# A nanobody interface with a bacterial DUF2750 protein

The site on this bacterial DUF2750 domain-containing protein posed a mixed chemical problem: a binder had to accommodate a strand edge, hydrophobic side chains and a helix bearing both acidic and basic residues. All structures and binding changes described here were computed rather than measured, reflecting how a predictive model judged each variant's interface.

Target sequence: MNPKQIEAVLKLSGHDRYRHFLKVVADKESAWGLYEDGWALAADDDGNPVFPLWPAKEYAALCAVGEWAGYEPSDIDVDELLEELLPSLMERGTRIGIFPSPSEKGVSPELDRFEQELRDELSQYE

Starting nanobody: QVQLVESGGGLVQVGGSLRLSCVVSGSDFSIYSVGWYRQAPGKRREMVADIDKDGSKMYAGSVKGRFTISRDNAKKTSYLQMNNVKPEDTGVYYCRLAGGNDYWGQGTQVTVSS

Residues are numbered sequentially along each chain, not by an antibody scheme, and belong to the nanobody unless assigned to the target. Initially, the CDR2 backbone at K57 and Y59 paired with target strand residues W39 and L41, while D50, D52 and K53 formed salt bridges with the target helix. Each variant was made from, and compared with, the best design so far, termed the parent sequence.

## CDR2 between helix and strand

The first variant combined D52P, S56R, A98K and G99D. D52 had formed a salt bridge with target R92 and S56 a backbone hydrogen bond to it, while A98 and G99 in CDR3 only grazed the helix. When these mutations were introduced, predicted binding was greatly weakened. No reliable complex emerged, so the loss of the aspartate and the addition of positive charge near target R92 remained only possible causes.

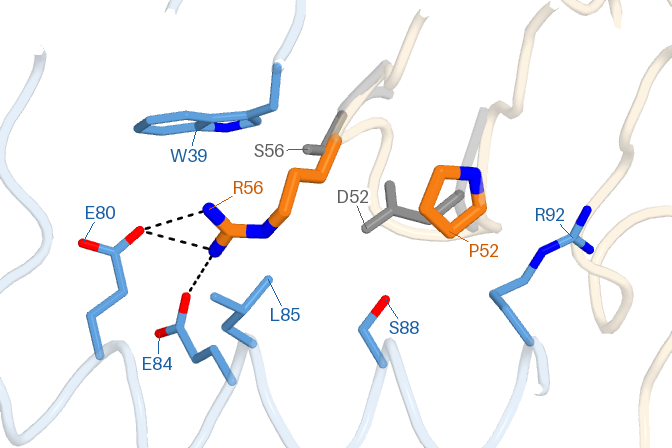
S56R and D52P near target W39, E84, S88 and R92, with old side chains gray, new ones orange and target residues blue. The close-ups each come from a single predicted structure, whose polar contacts are dashed; the text counts only contacts that most of the models share.

Next came S33N, D54K and M58A. S33 in CDR1 had rested against target R92, D54 had no steady partner, and M58 lay against target L41, F51, R92 and T94. Predicted binding went up, and this variant became the parent sequence. N33 hydrogen-bonded to target E91, K54 formed a salt bridge with target E84, and A58 sat against target W39 and L41, although D52 and S56 lost their bonds to target R92. A better match to the helix's glutamates plausibly helped, but no mutation was tested alone.

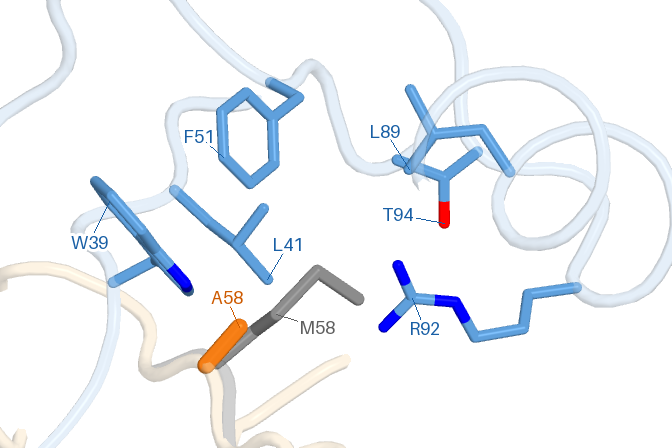
M58A among target W39, L41, F51, R92 and T94.

S56G, Y59V, R96E and G99R were then combined. Y59 had lain against target G38 and R96 had hydrogen-bonded to the backbone of target R92, whereas S56 and G99 merely brushed target W39 and E91, respectively. Carrying these mutations, the nanobody was severely impaired in modelled binding. V59 kept the strand pairing, and R44 and G100 gained hydrogen bonds, but E96 lost its own. That loss may have mattered, since a carboxylate cannot donate to a backbone carbonyl as arginine can.

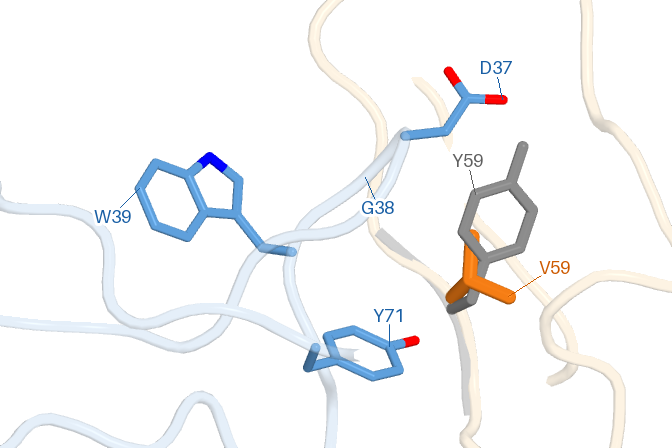
Y59V beside target D37, G38, W39 and Y71.

## The helix around target E91 and R92

I31A, D52T, S56T and A98S altered lightly engaged positions. I31 had no steady contact, D52 skimmed target S88 and R92, S56 target W39, and A98 target E91 and R92. Once these were in the sequence, predicted affinity was higher, and all four were carried into the new parent sequence. T52 packed against target R92, with which D50 now kept only its salt bridge, and S98 hydrogen-bonded to the backbone of target E91. Because A31 and T56 gained no contacts, the small hydroxyl-bearing residues at 52 and 98 were the likelier contributors.

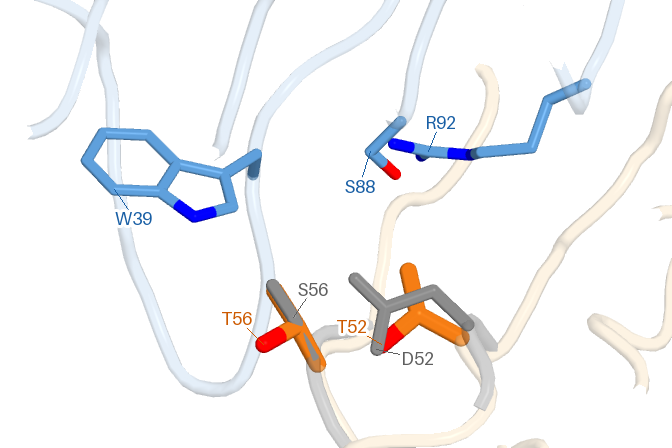
D52T and S56T with target W39, S88 and R92.

D50Y, K53N and G99R replaced the salt-bridge partners of target R92 (D50) and target E91 (K53), along with a glycine at the edge of that glutamate. Their introduction sharply weakened computed binding. The nanobody could not be placed with confidence, perhaps because a bulky, neutral tyrosine could not balance the target arginine's charge.

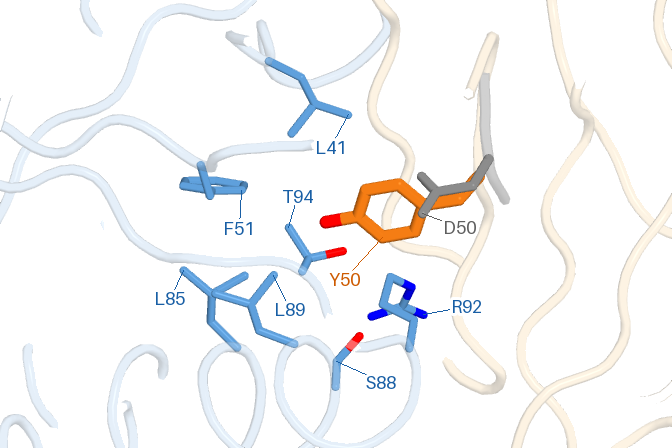
D50Y near target L41, F51, S88 and R92.

Another variant carried N33W, T52Q, K54Y and R96A. N33 had bonded to target E91 and, with T52, flanked target R92, whose backbone R96 held; K54 had paired with target E84. Predicted binding fell steeply, and no dependable arrangement was found. Removing several polar anchors while crowding the helix with larger side chains was a plausible cause.

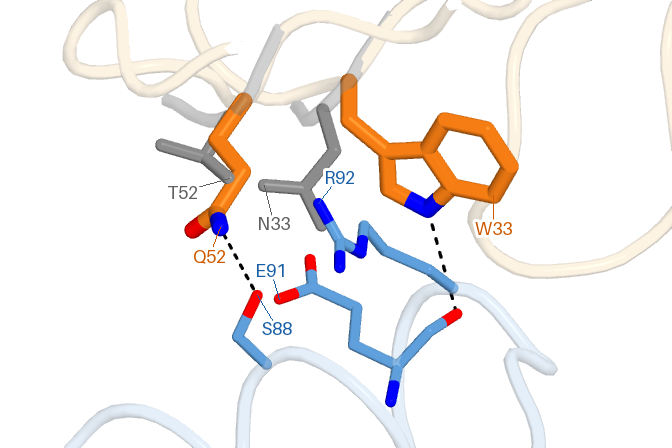
N33W and T52Q facing target S88, E91 and R92.

## The strand edge and its neighbours

N33S, T56V and Y59F changed the asparagine bonded to target E91, the threonine grazing target W39 and the tyrosine covering target G38. So modified, the nanobody was predicted to bind far less well. F59 preserved the tyrosine's contacts, but both S33 and S98 lacked hydrogen bonds to target E91, despite packing against target R92. Serine at 33 was probably too short to replace the amide.

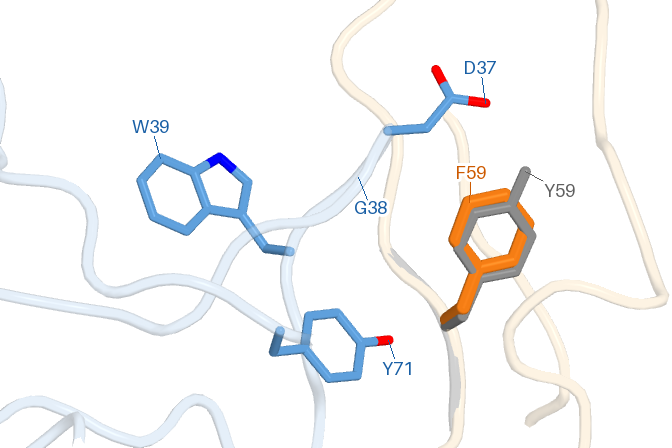
Y59F beside target D37, G38, W39 and Y71.

T52P, Y59W and S98A followed. T52 had leaned on target R92 and Y59 on target G38, and S98 had bonded to the backbone of target E91. With these in place, expected affinity was much lower. P52 retained the packing and W59 added a hydrogen bond to the backbone of target D37, but the bond from position 98 and the salt bridge from K54 disappeared. Gains near the strand apparently failed to offset losses on the helix.

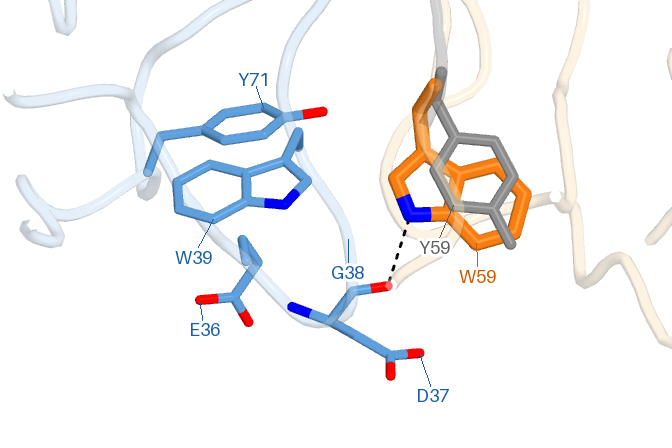
Y59W with target E36, D37, G38, W39 and Y71.

T56L, A58W, Y59N and R96E affected three residues lying along target G38, W39 and L41, and the arginine holding the backbone of target R92. Introducing them greatly weakened modelled binding. Yet W58 reached target F51, L85, S88 and L89, N59 bonded to the backbone of target D37, and E96 formed a salt bridge with target R92. These gains did not explain the result. T52 lost its packing and S98 its hydrogen bond, however, suggesting a disturbed fit against the helix.

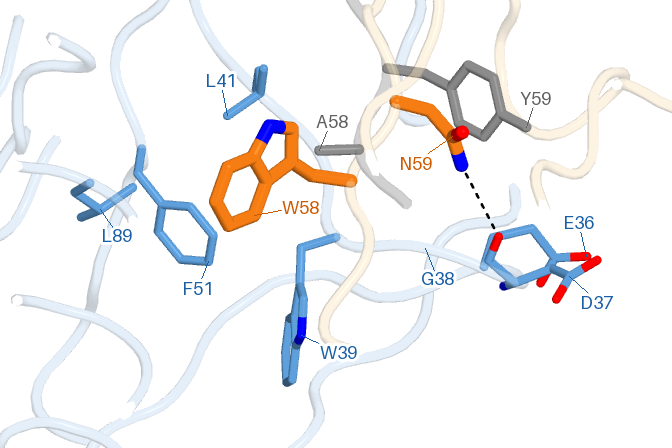
A58W and Y59N among target D37, W39, L41, F51 and L89.

## Contacts spanning helix and strand

N33D, D50N, K57G and S98I each altered a polar contact: N33 and S98 with target E91, D50 with target R92, and the K57 backbone with target W39. Computed binding dropped sharply, leaving no trustworthy complex. An aspartate at 33 might have repelled the target glutamate, while N50 lacked the charge and I98 the hydroxyl of their predecessors.

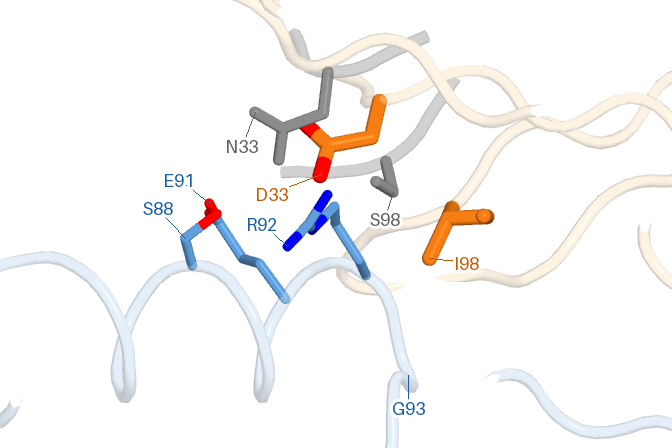
N33D and S98I near target S88, E91, R92 and G93.

K53R, K54W, A58M and Y59H replaced the lysines paired with target E91 and E84, and the residues resting on target G38, W39 and L41. This nanobody was heavily impaired in predicted binding, and its placement was uncertain. Losing the charge at 54 and restoring bulk at 58 may both have contributed.

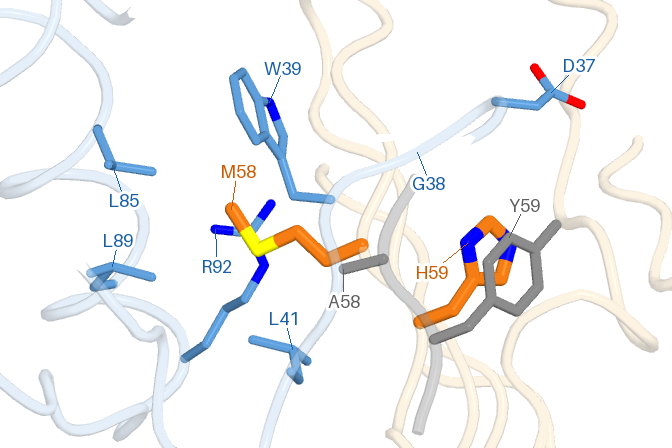
A58M and Y59H with target G38, W39, L41 and R92.

K53R was also combined with K57G and Y59V, altering the salt-bridge partner of target E91 and both residues paired with the target strand. Once these were present, modelled affinity was far lower. No well-defined complex was available to explain this, although glycine's flexibility at 57 could have made strand pairing more costly.

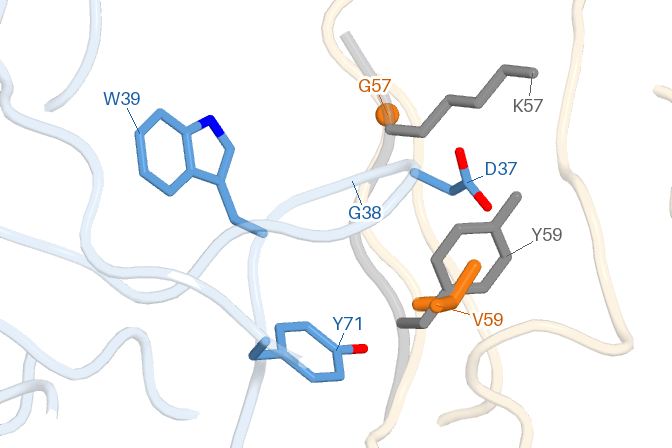
Y59V and K57G beside target D37, G38, W39 and Y71.

N33T, T52S and T56S exchanged small polar residues, of which N33 had bonded to target E91, T52 had packed against target R92 and T56 had brushed target W39. Predicted binding went down markedly. Positions 33 and 98 both lost their hydrogen bonds to target E91, and S52 scarcely reached the helix. The same paired loss had accompanied N33S, suggesting that asparagine helped to position CDR3 as well.

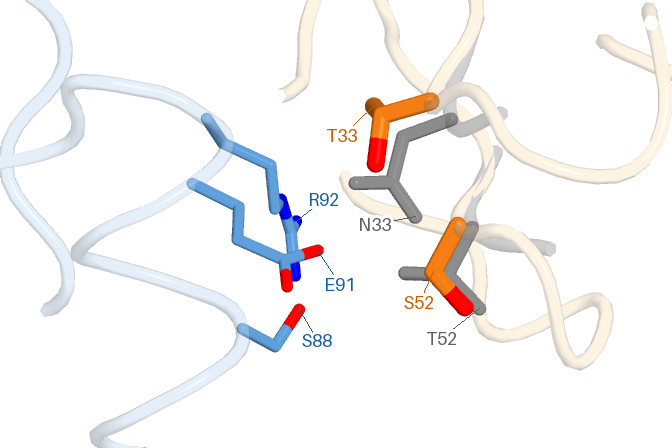
N33T and T52S facing target S88, E91 and R92.

N33K, K53N, T56I and Y59V changed two partners of target E91 and the residues beside target W39 and G38. Bearing them, the nanobody was expected to bind much more weakly. Its orientation was unresolved, so the loss of the N33 amide was only a tentative explanation.

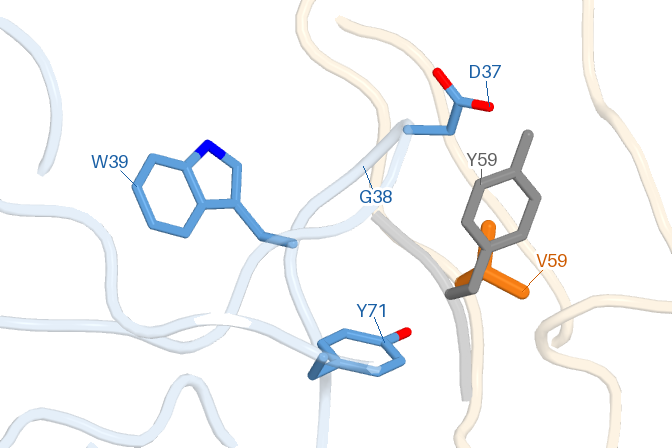
Y59V near target D37, G38, W39 and Y71, with the variant superimposed on the earlier design's pose.

K53L, T56V, Y59G and G99A replaced the lysine paired with target E91, the ring over target G38, and two residues in glancing contact with target W39 and E91. With these in the sequence, predicted affinity was essentially unchanged, and the parent sequence was retained. L53 lost the salt bridge, but G59 kept the backbone pairing, while K57 gained a salt bridge with target D37 and G100 a backbone hydrogen bond with target E91. The side chains at 53 and 59 thus seemed dispensable here, though the new contacts may have compensated.

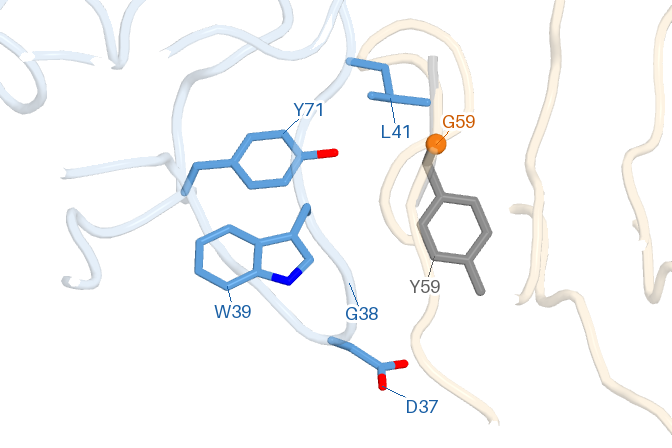
Y59G beside target D37, G38, W39, L41 and Y71.

D50N, T52Q and S98N altered the salt bridge and packing at target R92 and the hydrogen bond to the backbone of target E91. When they were introduced, computed binding was greatly weakened. As in every variant that replaced D50, no credible complex formed, pointing to a need for its negative charge, although other mutations always accompanied its loss.

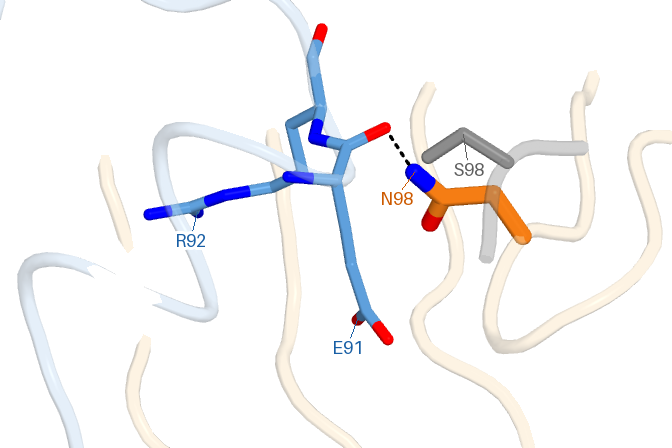
S98N next to target E91 and R92.

## What the target asks of a binder

The best design overall carried S33N, D54K and M58A together with I31A, D52T, S56T and A98S. It had a confidently modelled interface and was predicted to bind far better than the starting nanobody.

Final sequence: QVQLVESGGGLVQVGGSLRLSCVVSGSDFSAYNVGWYRQAPGKRREMVADITKKGTKAYAGSVKGRFTISRDNAKKTSYLQMNNVKPEDTGVYYCRLSGGNDYWGQGTQVTVSS

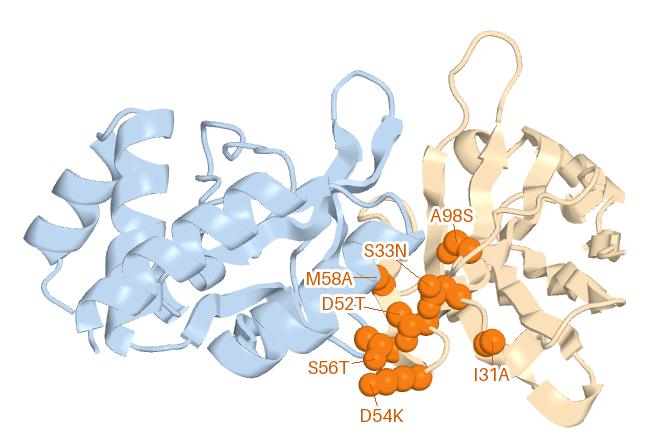
The whole final complex, with the target pale blue, the nanobody pale orange and side chains that differ from the start as orange spheres.

The predictions favored a close polar fit to the target helix: aspartate at 50 and threonine at 52 against target R92, asparagine at 33 for target E91, lysine at 54 for target E84, and arginine at 96 and serine at 98 for the helix backbone. Along target W39 and L41, they favored backbone pairing through 57 and 59 with a small residue at 58, while framework residues R44, M47, S62 and K64 extended the interface.

Because mutations always came in groups, these preferences remained inferences. Variants that neutralized D50, replaced N33, R96 or S98, or enlarged A58 were all disfavored, and added contacts near the strand did not rescue predicted binding when the hydrogen bond from S98 to the helix was lost.